The starting design was a 66-residue minibinder that lay with one strand and one helix against a Uma2 family endonuclease from Thermomonosporaceae. All structures and outcomes described here are model predictions, not experimental findings.

Starting binder: NSDEPVTIIFRAYLDPDTDDPELIAELERIVRQMLRDFARALRERFKDNPLITVRSYFHKVGGDEQ

Target, possibly a single domain of the protein: MTATHEVPEEPPRVHADLREAFAALDVKPGFRAELVDGEISVSPPRDGRHETIVVAVDDWVREVHRLRLHRNLTLISPEGEYVPDGIAAPKGAFAGREWHSKPDGVAMVLEVTSGGSRDRKSAERDRGPKRRGYAAADIPLYLLIDRLEDKATIFSEPRGDDYTHSASVVLGEDLRIPAPLEGVLPTGEF

This is the structural model for those sequences.
């Protein structure tokens, strides 16, 4: 008998005073700030390879699923406040919404890891805390393009504070994306 | 708006997206100044509430604890 309580540990909570303070942060133009695992992460503008990958994913969701990859939007989760590299959702899904809108109609979130190898914390946040935050926000799919590990991973079937399924390929190989987007994402140009 | 003392602690990193040490140093300088200005503004915002303390920490890129 495996009568395990699937009572998840209470997820980390961002204290209300910290969220208020974060909202008042004066971020220099071109930089992004995120609230991840109770800490503020500040990122400079992304490089060309990063943007090439984002454009390729946008092309794919547009051509295969008639979606758009929305960018520069803050996604609010019980776990934190993130600015994903892309949010796959219908055209117009965020029209008239505040930039702090909760995810609605979101099919997939994209993160592309930073290219620098001297500080692993950025990629670790993508692999762990952000993954859990997107699952806690009930986002069906999380696509992680890990430039440091040279692989693409699709996470699916969110349950509680994590995804229950994943599949990975080495960059350059095709990745099968499950429902709700279903299709094959080529990564040859990544 | 609590009867109990609150310490607002924020830790910040630079996510450098580069391995160039000269660029990293310049980006760290910029981010440190942003955080100093933010901490000053936040302390001013809460200056009349003795139950609130603000602390901020910047995590050096790739750095050892020194």
């Amino acid at each position: 008998m495996t009568a395990t309580h699937e009572v998840p540990e209470e997820p980390p909570r961002v204290h209300a005073d910290l969220r208020e303070a974060f909202a008042a942060l004066d971020v220099k133009p071109g930089f992004r700030a995120e609230l991840v695992d109770g800490e503020i992460s500040v990122s400079p503008p992304r490089d060309g390879r990063h943007e090439t990958i984002v454009v390729a994913v946008d092309d794919w969701v547009r051509e295969v699923h008639r979606l758009r990859l929305h960018r520069n939007l803050t996604l609010i989760s019980p776990e934190g406040e993130y600015v994903p590299d892309g949010i796959a959702a219908p055209k117009g899904a965020f029209a008239g919404r505040e930039w702090h809108s909760k995810p609605d109609g979101v099919a997939m979130v994209l993160e592309v890891t930073s290219g620098g190898s001297r500080d692993r914390k950025s990629a670790e946040r993508d692999r762990g805390p952000k993954r859990r935050g997107y699952a806690a926000a009930d986002i069906p799919l999380y696509l992680l393009i890990d430039r440091l590990e040279d692989k693409a991973t699709i996470f699916s079937e969110p349950r509680g504070d994590d995804y229950t399924h994943s599949a990975s390929v080495v960059l350059g190989e095709d990745l099968r994306i499950p429902a709700p987007l279903e299709g094959v994402l080529p990564t040859g140009e990544f | 708006n609590s009867d109990e003392p609150v310490t607002i602690i924020f830790r910040a990193y630079l996510d450098p997206d580069t391995d160039d040490p000269e660029l990293i140093a310049e980006l760290e300088r910029i981010v440190r100044q942003m955080l100093r200005d933010f901490a000053r503004a936040l302390r001013e915002r809460f200056k009349d509430n003795p139950l609130i303390t603000v602390r901020s920490y910047f995590h050096k890129v790739g750095g050892d604890e020194q």

The binder's first strand paired with a target strand, R11 and Y13 forming backbone hydrogen bonds to target I40 and V42. Along the binder's helix, I30, V31 and M34 covered the target loop around K28 and F31, while F38 met target L25. Farther on, L42 and R45 rested against a target helix at A21 and E20.

The first candidate carried L14->I, at the end of the binder's first strand, and was predicted to be neutral. Leucine had rested on target P44, which isoleucine only grazed, and binder D15 lost a salt bridge to target R46. New contacts from binder F46 and I52 to the target helix may have compensated. The start remained the working design.

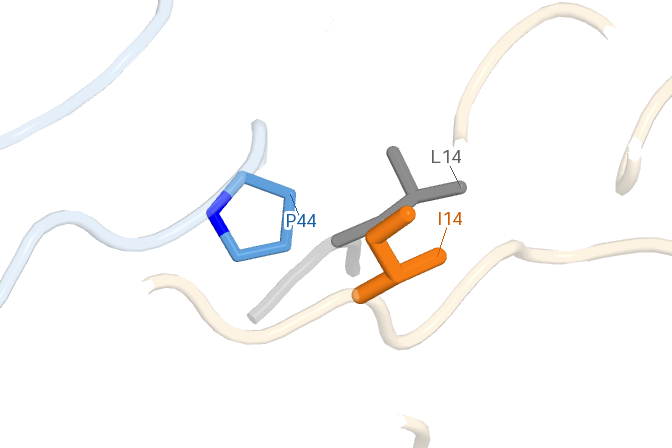
Binder L14->I near target P44, with the old binder laid onto the new pose, the old side chain gray, the new one orange and the target blue. Only one of the repeated predictions is pictured each time, with dashes for its possible hydrogen bonds; the text goes by what most predictions agree on, which may be fewer bonds.

In the binder's helix, F38->M left the modelled interaction about as strong as before and was not kept. Methionine lay against target L25 just as phenylalanine had, suggesting that this contact did not require an aromatic ring.

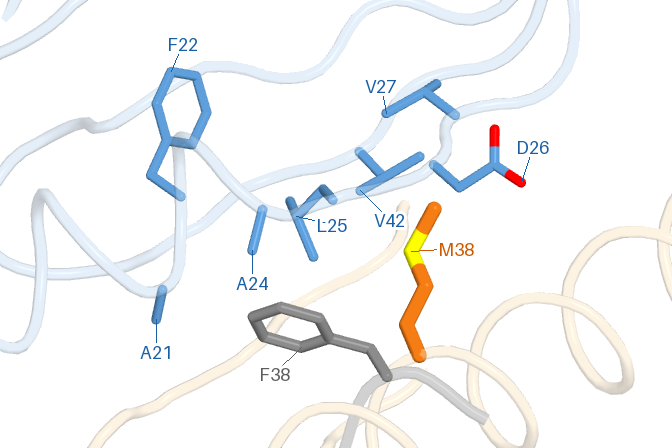
Binder F38->M among target A21, A24, L25, D26 and V27.

Combining R11->K in the strand with F38->N was predicted to strengthen binding greatly. Lysine preserved the salt bridge to target E39, and its backbone bonded to target V42 as well as I40. Asparagine stayed against target L25 and added a hydrogen bond to the backbone of target D26, something a phenylalanine side chain cannot offer. Either mutation could have driven the gain, and both entered the working design.

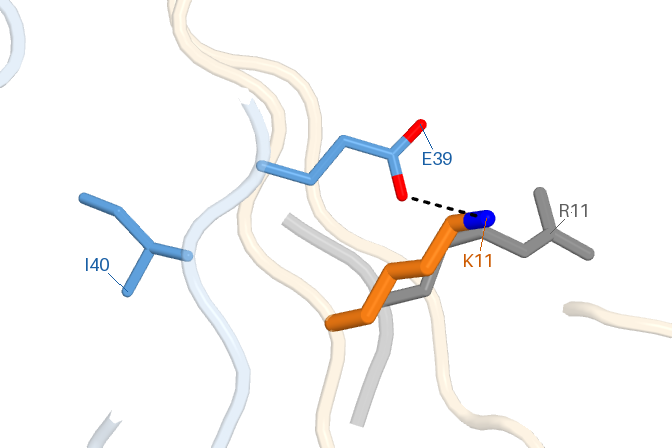
Binder R11->K beside target E39 and I40, with the old binder laid onto the new pose.

A candidate with I8->H in the strand and D15->N in the following loop was predicted to bind far more weakly. Isoleucine had sat on target L18 and A21, whereas the more polar histidine met target D17 and L18, probably a poorer match for that hydrophobic patch. Asparagine removed a negative charge near target D119 but also gave up contact with it. Neither was retained.

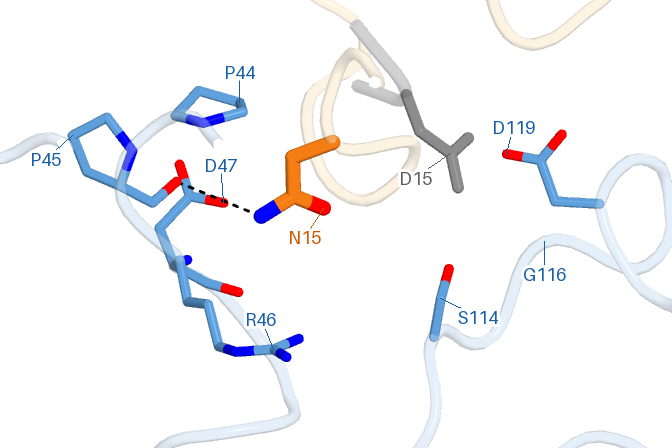
Binder D15->N with target P44, R46, D47, S114 and D119.

The pair I8->M and N38->K was predicted to be strongly deleterious and was dropped. It replaced the binder residues that had touched target L18 and A21 and hydrogen-bonded to target D26. The candidate could not be placed reliably on the target, so there were no new contacts to interpret.

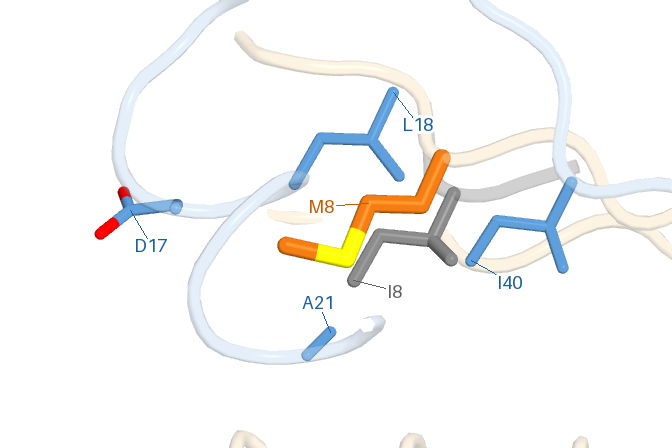
Binder I8->M with target D17, L18, A21 and I40.

With M34->V and L42->F, both in the helix, the modelled interaction became much weaker. Methionine had spanned target V27, K28 and F31, and leucine had faced target A21. Valine may have been too short or phenylalanine too bulky, but no dependable binding arrangement emerged to support either idea. The working design stood.

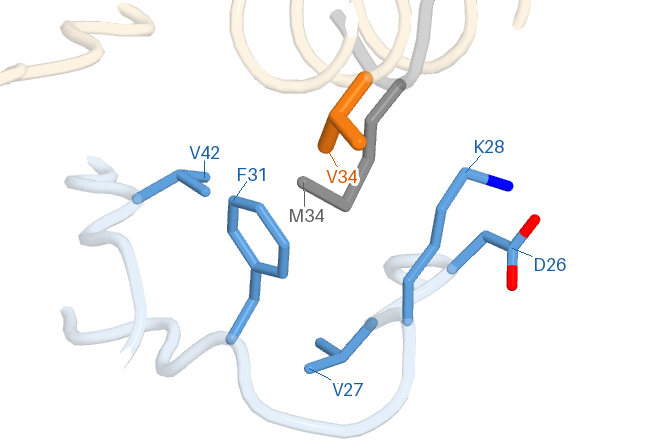
Binder M34->V with target V27, K28, F31 and V42.

Next, M34->D together with the loop mutation V61->Q was predicted to weaken binding. Aspartate kept contact with target K28 but lost V27 and F31, as might be expected of a short, charged group facing nonpolar side chains. Valine had leaned on target R118 and D119, while glutamine merely skimmed that loop. Both were set aside.

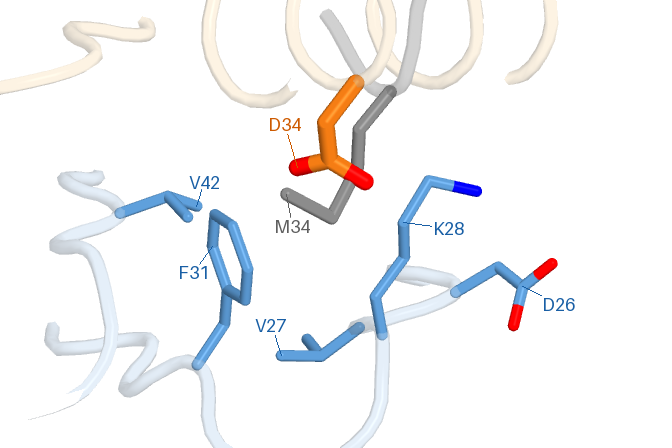
Binder M34->D beside target D26, V27, K28 and F31.

The strand mutations I8->T and A12->R were predicted to weaken binding sharply and were not adopted. The bound position was too uncertain to read contacts from. Threonine offered less hydrophobic surface for target L18 and A21, and arginine added bulk and charge where alanine had just reached target V42, so either could have contributed.

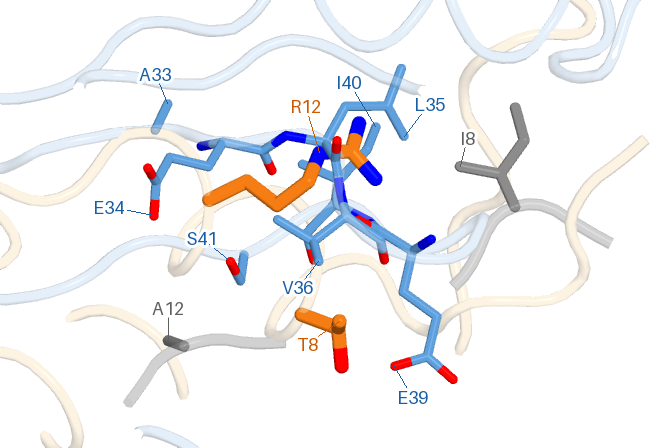
Binder I8->T and A12->R laid onto the earlier design's pose, with target A33 through V36 and E39 through S41.

For I8->W with M34->I, the prediction was much weaker binding. Tryptophan still touched target L18 and A21 and added D17, while isoleucine traded target K28 for V42. Binder V6, F46 and I52 lost their respective contacts with target H15, E20 and D17, hinting that the large ring displaced its neighbours. The pair went no further.

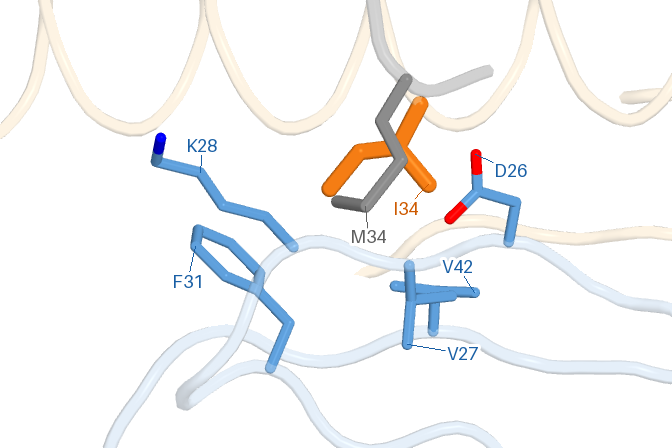
Binder M34->I among target V27, K28, F31 and V42.

Introducing A12->L and M34->L made the modelled interaction far weaker, leaving the working design unchanged. No trustworthy complex was obtained. Leucine may have crowded the small space at binder position 12, or failed to reproduce methionine's flexible reach across target V27, K28 and F31.

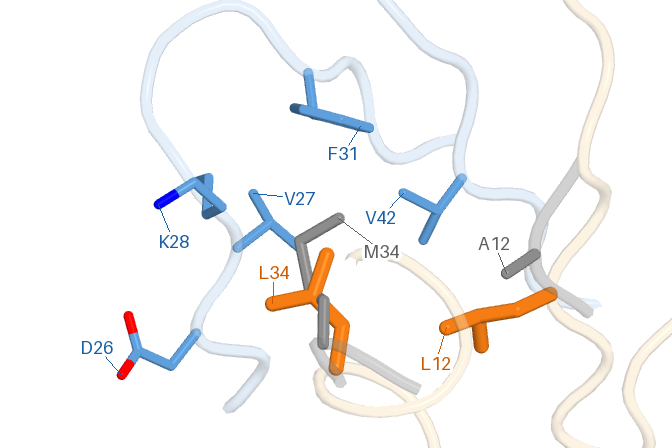
Binder M34->L and A12->L with target V27, K28, F31 and V42.

On its own, the strand mutation F10->I was predicted to be beneficial, and it joined the working design. Phenylalanine had touched target L25, I40 and V42, but isoleucine kept only I40, so the contacts did not explain the gain. A smaller, beta-branched residue may simply have suited the paired strand better.

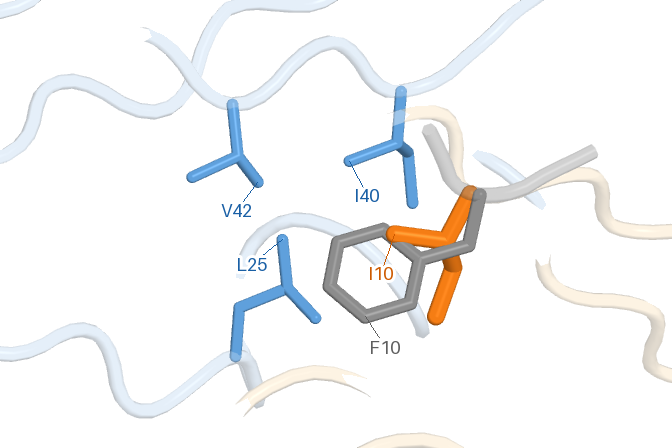
Binder F10->I with target L25, I40 and V42.

Farther along that strand, Y13->I was predicted to be neutral and was not carried forward. Tyrosine had lain against target S41, K121 and R125 and made a backbone hydrogen bond to V42. Isoleucine only brushed target V42, P44 and R125, which suggested that the ring's contacts were dispensable.

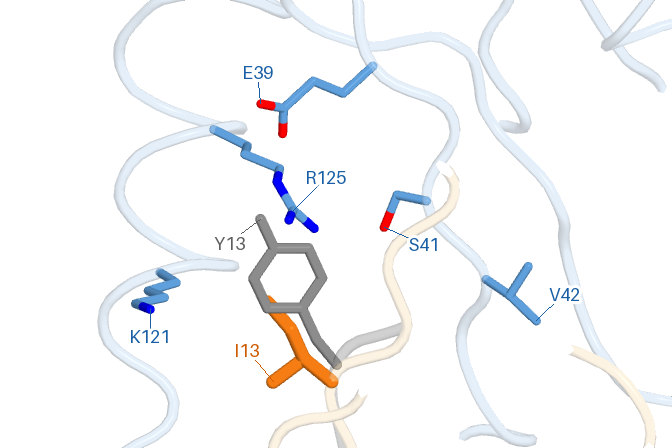
Binder Y13->I near target S41, V42, K121 and R125.

The loop mutations D15->N and V61->A made little difference to predicted binding. Asparagine gained a hydrogen bond to target D119 and firmer contact with P44, and alanine touched target R118 as well as D119. Meanwhile binder I8 lost target L18 and binder Y13 lost target K121, perhaps cancelling any benefit. Neither mutation was kept.

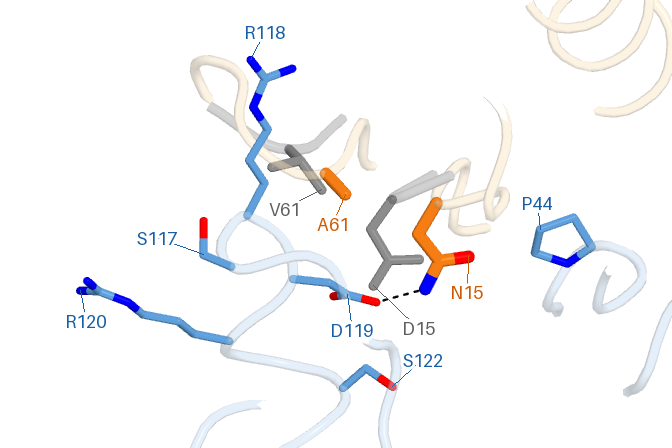
Binder D15->N and V61->A with target P44, R118, D119 and S122.

Together, V6->N and I8->T, early in the strand, were predicted to be highly deleterious and were discarded. Asparagine all but lost valine's contact with target H15, and threonine held target L18 but not A21. Small polar groups seemed a poor cover for this surface.

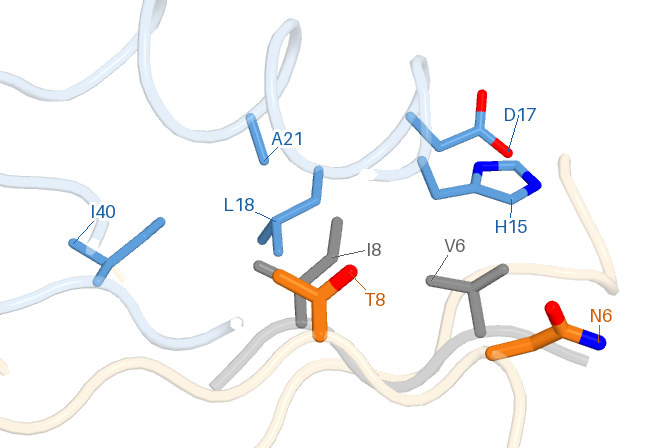
Binder I8->T and V6->N near target H15, D17, L18 and A21.

The candidate carrying V6->L and K11->R was predicted to bind more tightly and became the working design. Where valine had reached only target H15, the longer leucine also met target D17 and L18, and binder F46 gained contact with target D17 too. Arginine, the starting residue, kept the salt bridge to target E39 and the backbone pairing. The added contacts pointed toward leucine, although it was not tested alone.

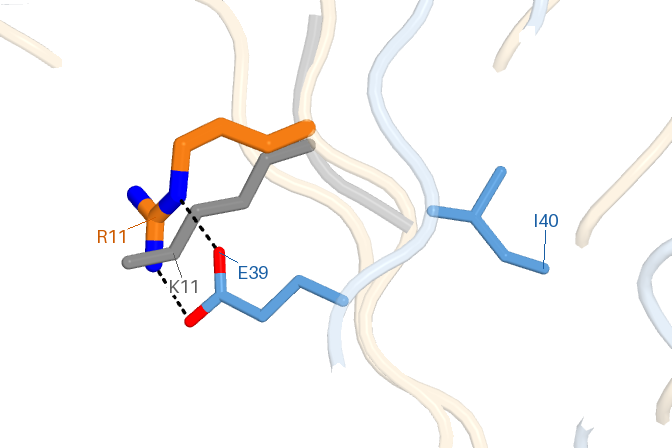
Binder K11->R beside target E39 and I40.

Pairing R11->W with I52->A, in the binder's second strand, weakened the modelled interaction. Tryptophan maintained the backbone pairing but replaced the salt bridge to target E39 with a hydrogen bond. Alanine fell short of target D17, and binder L6 lost target L18. Lost charge or lost packing could account for the result, and both mutations were left out.

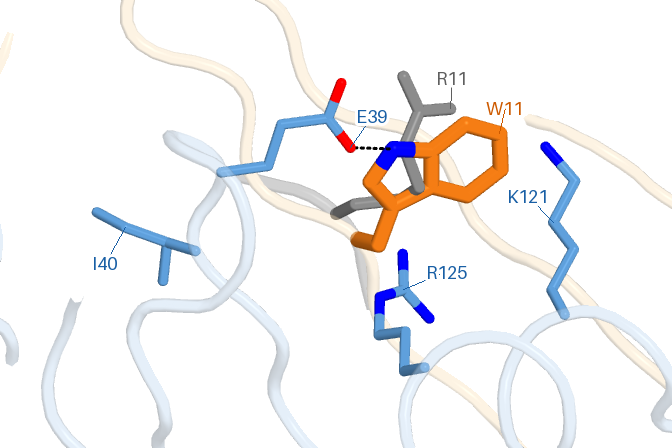
Binder R11->W with target E39, I40, K121 and R125.

The combination of R11->H and N38->S was predicted to be deleterious and was not taken up. Histidine hydrogen-bonded to target E39 without arginine's salt bridge. The shorter serine scarcely reached target L25 and D26 and lacked asparagine's bond to the backbone there. Either loss may have mattered.

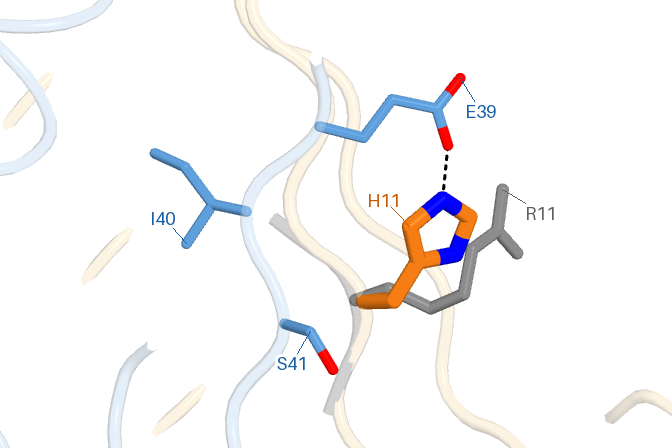
Binder R11->H beside target E39, I40 and S41.

In the helix, V31->G was predicted to leave binding essentially unchanged, so valine stayed. Glycine surrendered most of the contact with target F31, but binder L27 now lay against target F31 and P45, possibly making up the difference.

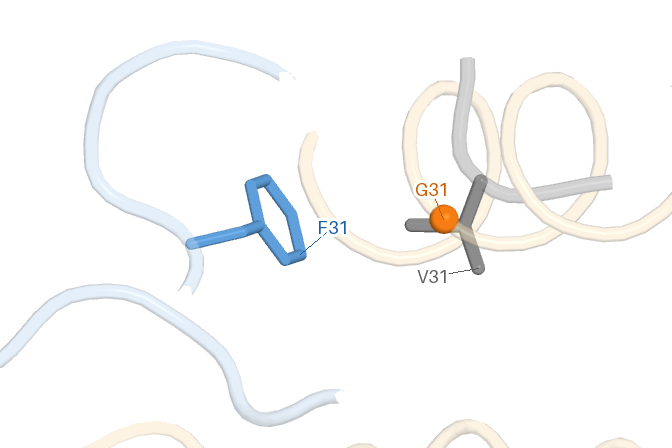
Binder V31->G next to target F31.

The highest-ranked design in the series differed from the start by V6->L, F10->I and F38->N, with arginine back at position 11. It was predicted to bind far more tightly than the start, and its interface was modelled with confidence.

Final binder: NSDEPLTIIIRAYLDPDTDDPELIAELERIVRQMLRDNARALRERFKDNPLITVRSYFHKVGGDEQ

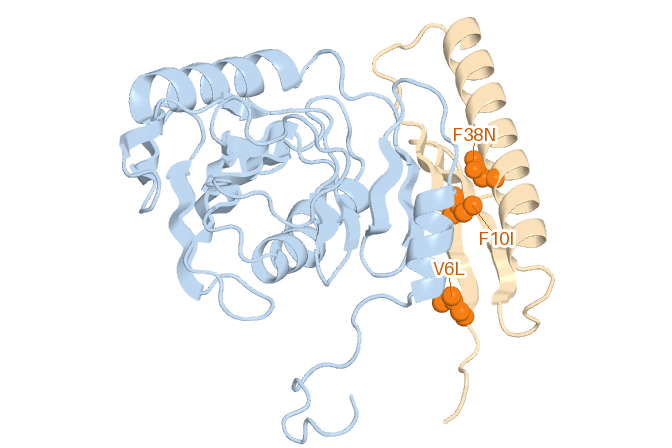
The final complex, with the target pale blue, the binder pale orange and the side chains that differ from the start as orange spheres.

Overall, the predictions favored a binder strand whose positions 9, 11 and 13 paired with the backbone of target I40 and V42. On that strand they preferred aliphatic residues at 6 and 8 for the patch around target H15, L18 and A21, isoleucine over phenylalanine at 10, and arginine or lysine at 11 opposite target E39. In the helix, they favored methionine at 34 across target V27, K28 and F31, and asparagine at 38, within hydrogen-bonding reach of the target D26 backbone. Binder L42, R45, F46 and I52 completed the cover of the target helix, with R45 forming a salt bridge to target E20.

Binder positions 13, 14 and 31 tolerated the substitutions tried. The predictions disfavored candidates that replaced I8 or M34, even with other hydrophobic residues, as well as those that enlarged A12 or removed the positive charge at 11. Those cautions rested on paired mutations, and among the gains only F10->I was isolated.